# Nanobody mutations against a DUF493 domain-containing protein

The target is a DUF493 domain-containing protein from Bacteroidia.

Target sequence: MEQEKYNKLRYQLMESFSWPSLYMFKFIIPNSDEKVNAIKALFPSETQFSYKTSKDLKFIGITVKKTMESADAVIDIYIKAQSIEGVMML

Starting nanobody, numbered sequentially along the chain: QVQLVESGGGSVQAGGSLRLSCAASGYTPRTLAAAWFRQAPGKGDERVAVIQGFFGLTNYADSVKGRFTISQDNAKNTVYLQMNSLKPEDTALYYCASFFSGPSDDFKENWGQGTQVTVSS

Predicted structure:
Amino acid sequence: MEQEKYNKLRYQLMESFSWPSLYMFKFIIPNSDEKVNAIKALFPSETQFSYKTSKDLKFIGITVKKTMESADAVIDIYIKAQSIEGVMML
Amino acid sequence: QVQLVESGGGSVQAGGSLRLSCAASGYTPRTLAAAWFRQAPGKGDERVAVIQGFFGLTNYADSVKGRFTISQDNAKNTVYLQMNSLKPEDTALYYCASFFSGPSDDFKENWGQGTQVTVSS
Repeated sequence: MEQEKYNKLRYQLMESFSWPSLYMFKFIIPNSDEKVNAIKALFPSETQFSYKTSKDLKFIGITVKKTMESADAVIDIYIKAQSIEGVMML
Repeated sequence: QVQLVESGGGSVQAGGSLRLSCAASGYTPRTLAAAWFRQAPGKGDERVAVIQGFFGLTNYADSVKGRFTISQDNAKNTVYLQMNSLKPEDTALYYCASFFSGPSDDFKENWGQGTQVTVSS
């Protein structure tokens, strides 16, 4: 059950942060423009992204630092990102 | 810095089960995500299963859904792949990868050398 998995994460986020808080998202995805754009679409158009390609060029890391309003707002991003094939969330 | 060592491979008859282990040794910063890949002769690498260490969220290749289960034991710094209902087409070199967050926006990947799984009819 996806919601039950996220219940544990919600608890951990609420213990680890005072919300609103600056939160750092890191994604590792297959090196594909389509998947990069899918990650970018999860965030407002003005969002700043940092990119890093793996040594073997097969993966791209995407980092986003953003002030998040709540643990639930963070979890919403993770739920949406989970639907992107091949994504790993760090 | 981190060395990943796979174990648990071997030969098994179709319908059988194996449990692979991927143990981290050396200095082990917190693993943020881990994955199992396989490479069969004459084929490219296939990502079989992924687990995000912080969340415990999992994803599987369609070819193994319902048969394989990835899990982790954080106390042992070990990731497992439980493989049930094995088929000859599961024959491959299975290897694990771990992904760590670097001190900035960087990320680091580390790979094991692999363990052979052979499934006979």

All structures and binding effects here are computed estimates that experiments would have to confirm.

## CDR3 and the target's strands

Our read on the nanobody mutant Ser101Ala/Asp106Ser/Phe107Glu is a probable loss in predicted affinity relative to the starting design, our incumbent. In the incumbent, Asp106 lies against target Lys52, and Phe107 covers target Ile28, Lys52, Ser54 and Gly61. The mutant has no reliable pose. A charge may be a poor substitute for that ring, though three simultaneous mutations leave the cause open.

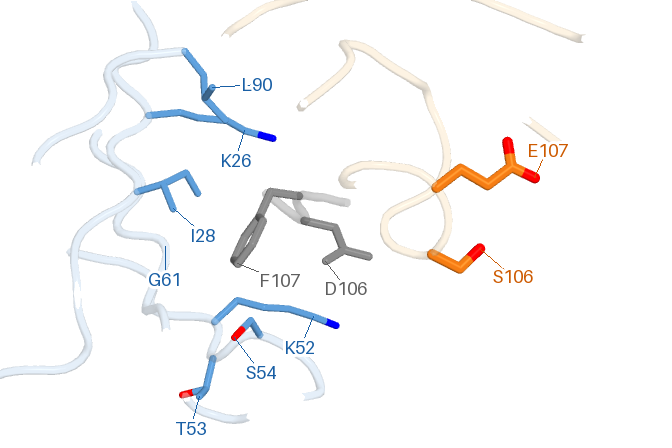
Phe107Glu and Asp106Ser laid onto the earlier pose near target Lys26, Ile28 and Lys52, with old side chains gray, new ones orange and target residues blue. The close-ups each come from a single predicted structure, whose polar contacts are dashed; only those that persist from model to model count as bonds in the text.

For Phe99Trp/Phe107Leu/Glu109Lys, we'd expect weaker binding than the incumbent's. Phe99 originally rests on target Ile28 and Met88, while Glu109 sits near the like charge of target Asp56. Reversing that charge looks sensible, but with both phenylalanines also replaced, the complex cannot be modelled with confidence.

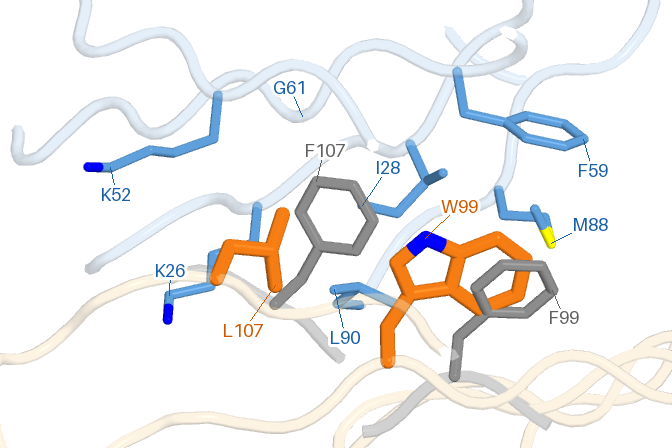
Phe107Leu and Phe99Trp near target Ile28, Lys52, Phe59 and Met88.

We'd call Gly102Leu a predicted winner, and it becomes the incumbent. The CDR3 glycine has no lasting contact, whereas leucine leans on target Lys55. The pose also shifts: nanobody Ala33 reaches target Met88 and Asp105 pairs with target Lys26, while framework Asp45 loses its salt bridge to target Lys58. The benefit may come from this repositioning as much as from leucine's own contact.

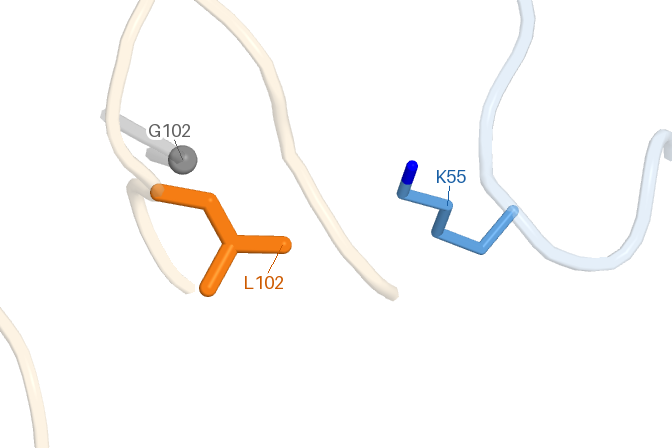
Gly102Leu beside target Lys55, with the old binder laid onto the new pose.

Set against the incumbent, Ala33Val/Phe107Trp is predicted to bind far better, and both mutations carry forward. In CDR1, valine keeps alanine's contact with target Met88 and adds Leu90. Tryptophan covers target Ile28, Lys52, Ser54 and Gly61, as phenylalanine does, and adds hydrogen bonding with the backbone of Lys52. The pose shifts again. Larger nonpolar side chains plausibly fit these strands more closely, though the two mutations share the credit.

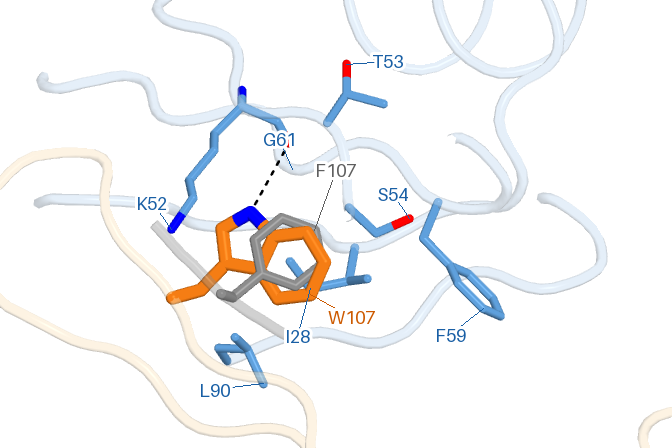
Phe107Trp among target Ile28, Lys52, Ser54 and Gly61.

## CDR2, the helices and neighboring contacts

The predicted effect of Phe54Arg/Leu57Ile/Phe100Lys on binding is neutral, so the incumbent stays. Position 54 trades packing on target Leu9 for hydrogen bonds to target Tyr23 and the Leu90 backbone. Position 57 moves from target Gln82 to Tyr6, and position 100 only grazes target Leu90 either way. New hydrogen bonds need not bring a net gain.

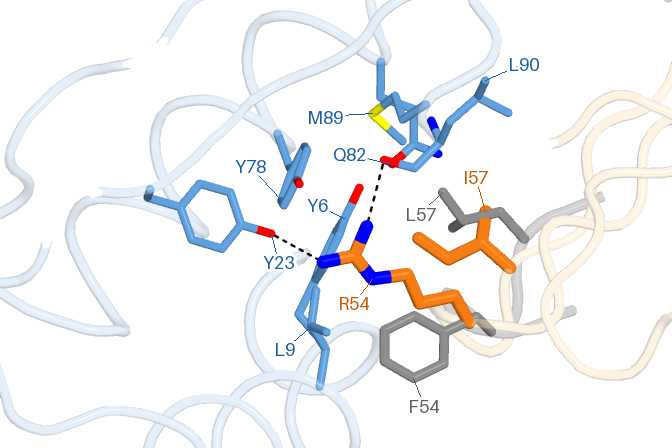
Leu57Ile and Phe54Arg near target Tyr6, Leu9, Tyr23, Gln82 and Leu90.

Our read on Gln52Gly/Ser101Gln is a probable large loss in predicted affinity. Nanobody Gln52 hydrogen-bonds to the backbone of target Met89, which glycine no longer does. Ser101 hydrogen-bonds to target Lys26 and touches Leu90, whereas the longer glutamine simply rests on target Met24 and Lys26. Trp107 also loses a backbone hydrogen bond to target Lys52. Either mutation could be responsible.

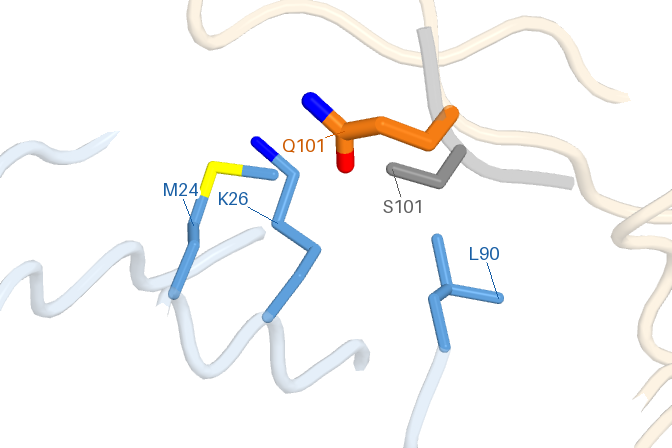
Ser101Gln near target Met24, Lys26 and Leu90.

For Ala34Ile/Phe55Tyr/Leu57Ile, we'd expect stronger binding than the incumbent's, and all three mutations are kept. Phe55 lies against target Leu9, Tyr78 and Met89, while tyrosine lies along the helix at Lys8, Leu9 and Gln12. Its hydroxyl may suit these more polar surroundings. Ile57 leaves target Gln82 for Tyr6 and Leu9, and nanobody Asn59 now bonds to the Gln82 backbone. Position 34 stays clear of the target. Leu57Ile also appears in the neutral mutant above, so it is no guarantee of a gain.

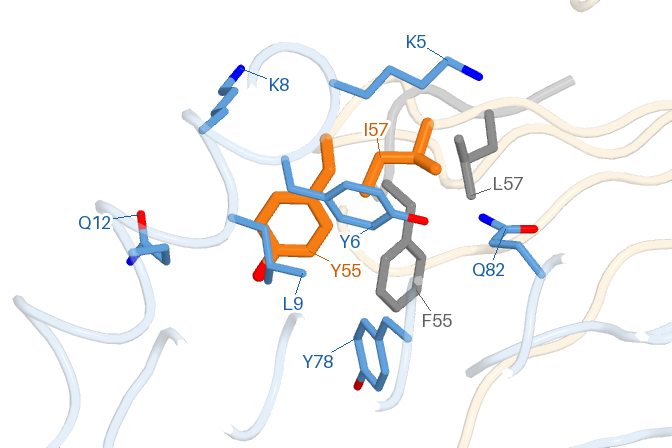
Phe55Tyr and Leu57Ile beside target Tyr6, Lys8, Leu9 and Gln12.

We'd call Phe54Arg/Ser104Gly neutral for predicted binding, and the incumbent stands. Phe54 touches target Lys8 and bonds to it through its own backbone, whereas arginine only brushes target Gln12. Position 104 keeps its hydrogen bond to target Lys26, a backbone interaction that glycine can make as well as serine.

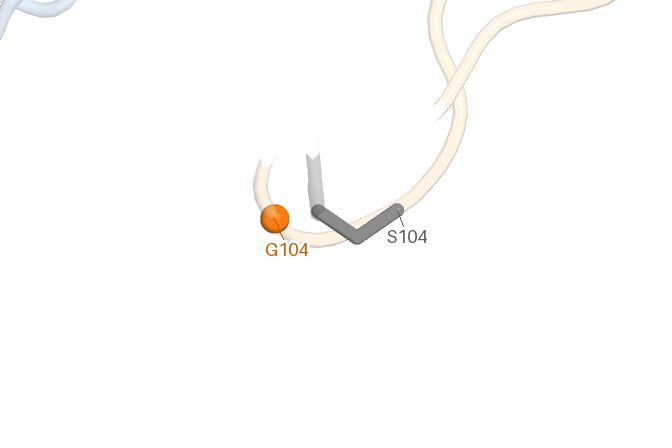
Ser104Gly, with no target residue close enough to be drawn.

## The flanks of CDR3

Set against the incumbent, Glu109Asn is predicted to bind far worse. Glu109 has only glancing contact with target Ser54 and Phe59, yet without it there is no dependable pose. The contacts don't explain this. Since the earlier mutant with lysine here also lacks a pose, glutamate may help hold CDR3 in shape.

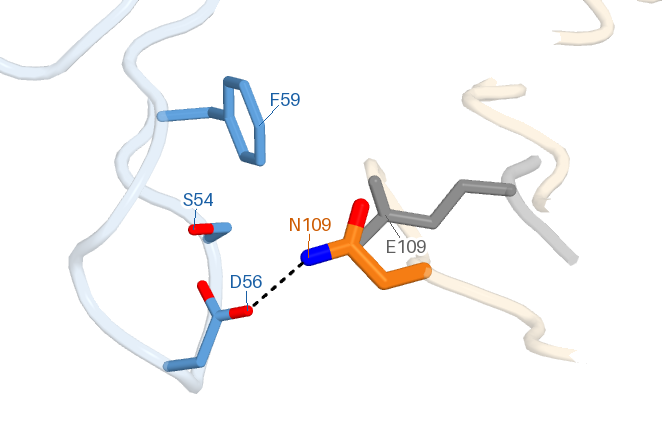
Glu109Asn near target Ser54, Asp56 and Phe59.

The predicted effect of Tyr55Leu/Phe99Leu/Ser101Tyr on binding is a large reduction. It removes the Tyr55 ring from the target helix and the Phe99 ring from target Met88 and Leu90. It also puts a bulky ring where Ser101 fits against target Lys26 and Leu90. No trustworthy pose emerges, so the blame cannot be divided.

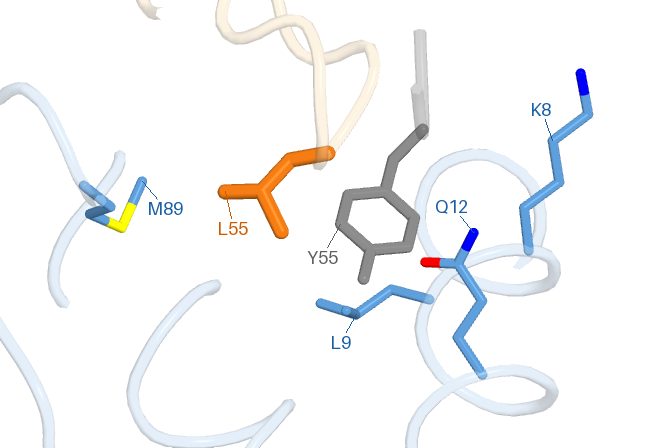
Tyr55Leu near target Lys8, Leu9, Gln12 and Met89.

## CDR1 and the region around target Leu90

Our read on Val33Ala is a probable loss in predicted affinity. Valine sits against target Leu90, which alanine scarcely reaches. Trp107 also loses touch with that leucine, and Ile57 with target Leu9. This reversion isolates position 33 and suggests that valine's extra methyl groups fill useful space.

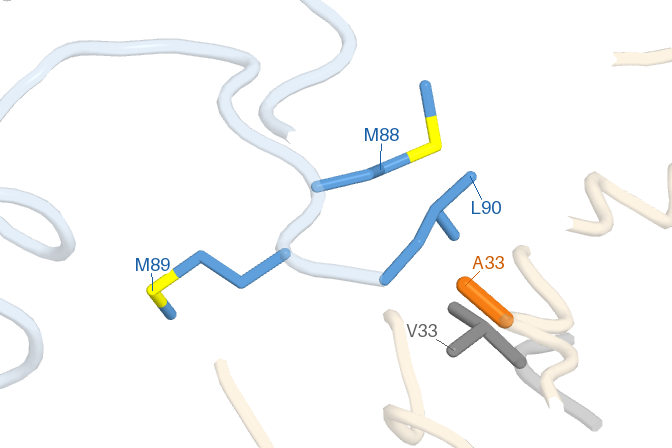
Val33Ala beside target Met88, Met89 and Leu90.

For Pro29Val, we'd expect binding on par with the incumbent's, and proline stays. Neither residue makes steady contact with the target. Elsewhere, Asp105 gains packing on target Thr63, while Gln52 and Asn59 lose hydrogen bonds to target Met89 and Gln82, with no evident net cost.

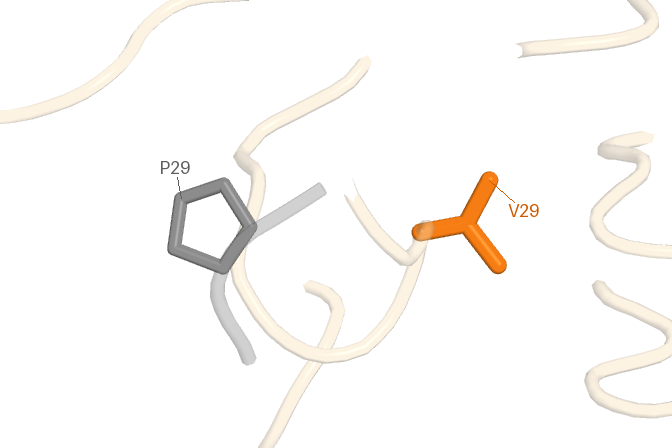
Pro29Val with the old binder laid onto the new pose and no target residue close enough to be drawn.

We'd call Arg30Ser a predicted loser for binding. Neither arginine nor serine engages the target steadily. Gln52 loses its bond to the target Met89 backbone, but that also happens in the neutral Pro29Val mutant, so the contacts leave this drop unexplained.

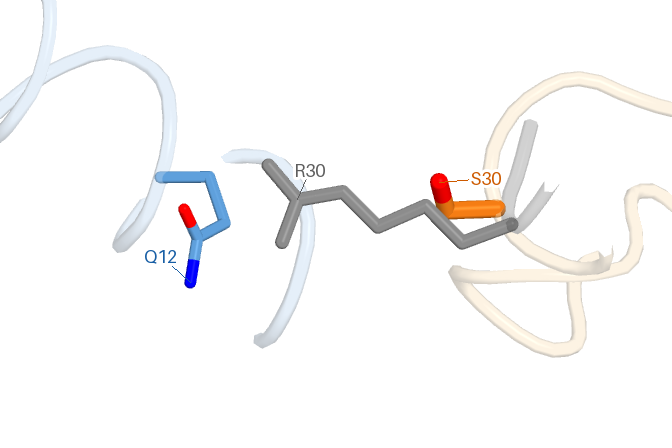
Arg30Ser near target Gln12.

Set against the incumbent, Thr31Lys/Phe100Lys is indistinguishable in predicted binding and is not adopted. Position 31 remains off the interface, and position 100 again just skims target Leu90, although Asp106 loses its packing on target Lys52. Both mutants containing Phe100Lys are neutral, which suggests that this ring contributes little.

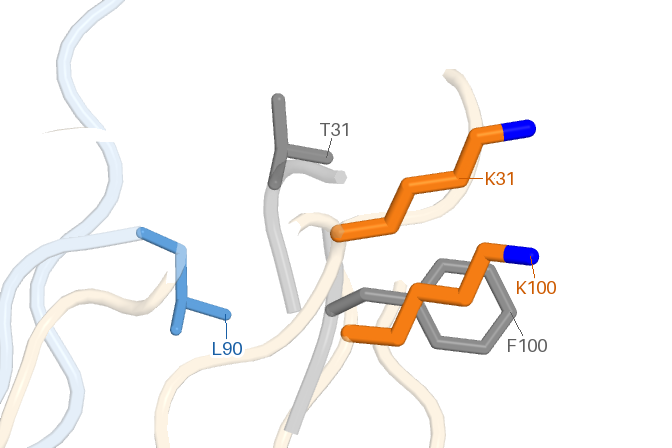
Phe100Lys and Thr31Lys, shown with target Leu90.

## The surface around target Lys26

The predicted effect of Leu102Ser on binding is a reduction. In the incumbent's pose, leucine makes only light contact with target Met24 and Lys26, and serine even adds a backbone hydrogen bond to Lys26. Leucine nevertheless outperforms both glycine and serine, perhaps by shaping the loop, since its direct contacts account for little.

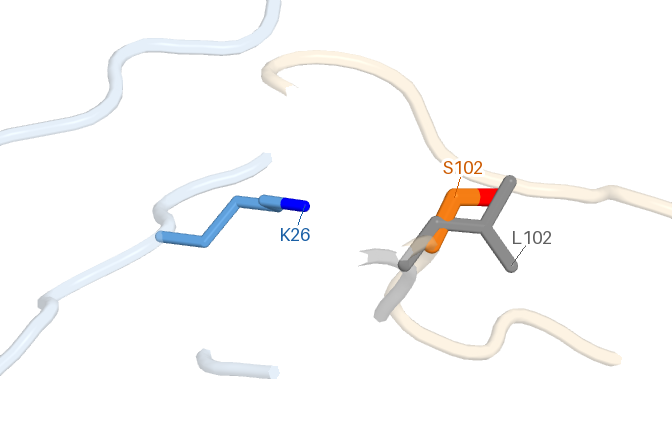
Leu102Ser beside target Lys26.

Our read on Ile57Trp/Ser101Tyr is a probable large loss in predicted affinity. Tryptophan keeps isoleucine's contacts with target Tyr6 and Leu9 and extends to Lys5, Tyr78 and Met89. Tyrosine keeps target Lys26 but exchanges Leu90 for Met24. Meanwhile, Gln52 and Asn59 lose hydrogen bonds to target Met89 and Gln82. The added bulk may disturb the fit despite the broader contact, though neither mutation is tested alone.

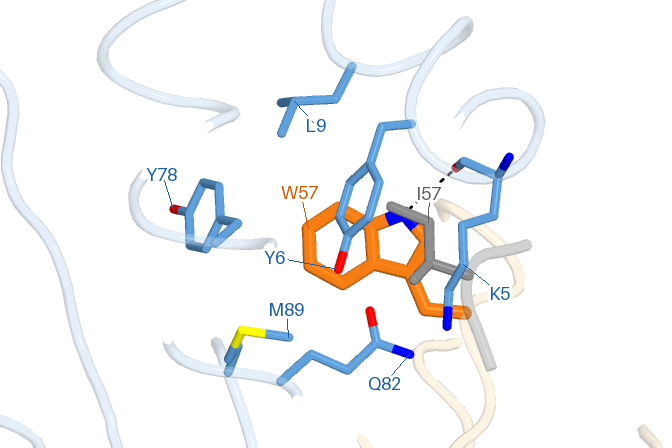
Ile57Trp among target Lys5, Tyr6, Leu9, Tyr78, Gln82 and Met89.

For Tyr55Ser/Asp105Pro, we'd expect weaker binding than the incumbent's. Serine retains target Leu9 but gives up tyrosine's contacts with Lys8 and Gln12. Proline rests on target Ser50 and Thr63 but cannot supply aspartate's hydrogen bond to Ser50. Either loss could matter.

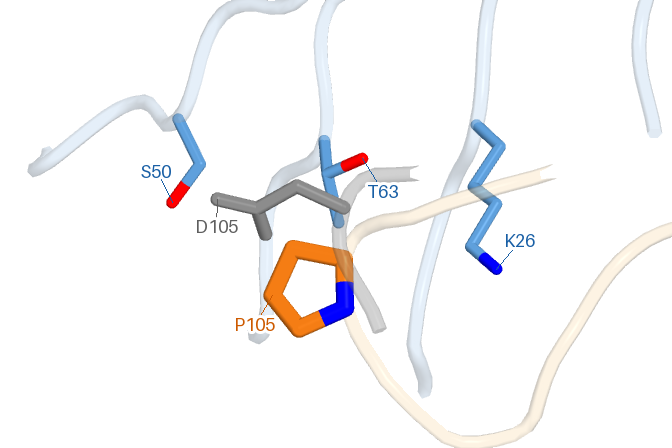
Asp105Pro near target Lys26, Ser50 and Thr63.

## The assembled interface

The best design carries Ala33Val/Ala34Ile/Phe55Tyr/Leu57Ile/Gly102Leu/Phe107Trp. It is predicted to bind far better than the starting nanobody, with a confidently modelled interface.

Final sequence: QVQLVESGGGSVQAGGSLRLSCAASGYTPRTLVIAWFRQAPGKGDERVAVIQGFYGITNYADSVKGRFTISQDNAKNTVYLQMNSLKPEDTALYYCASFFSLPSDDWKENWGQGTQVTVSS

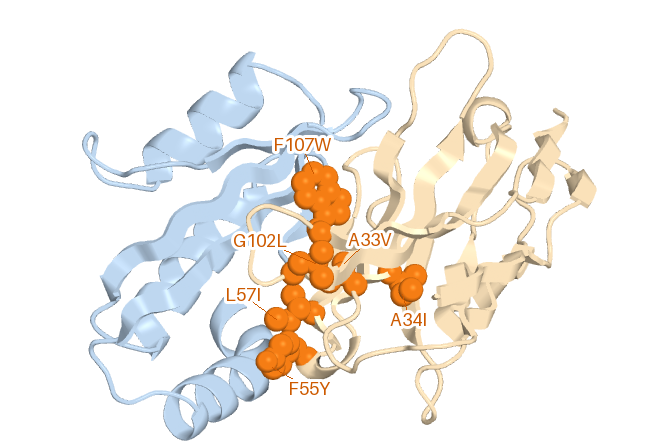
The whole final complex, with the target pale blue, the binder pale orange and side chains that differ from the start as orange spheres.

On the target's strands, the predictions favor a large aromatic at nanobody position 107, with tryptophan covering target Ile28, Lys52, Ser54 and Gly61. Around target Met88 and Leu90, they favor nonpolar packing from Val33 and Phe99. On the helix, they favor a ring at position 55 and a medium-sized aliphatic at 57, as in Tyr55 and Ile57.

Polar contacts accompany this packing. Nanobody Asp45 and Asp106 form salt bridges with target Lys58 and Lys52, Asp105 bonds to target Ser50, and the CDR3 backbone bonds to target Lys26. Nanobody Gln52 and Asn59 bond to target Met89 and Gln82, while framework Phe37 and Trp111 rest on target Phe59.

The predictions also favor keeping Arg30, Leu102 and Glu109 despite their slight or absent contacts, while positions 29, 31, 54, 100 and 104 appear to tolerate the replacements tried. They argue against shrinking Val33. They also discourage replacing Ser101 or giving up the rings at 55 and 107, although that evidence comes only from combined mutations.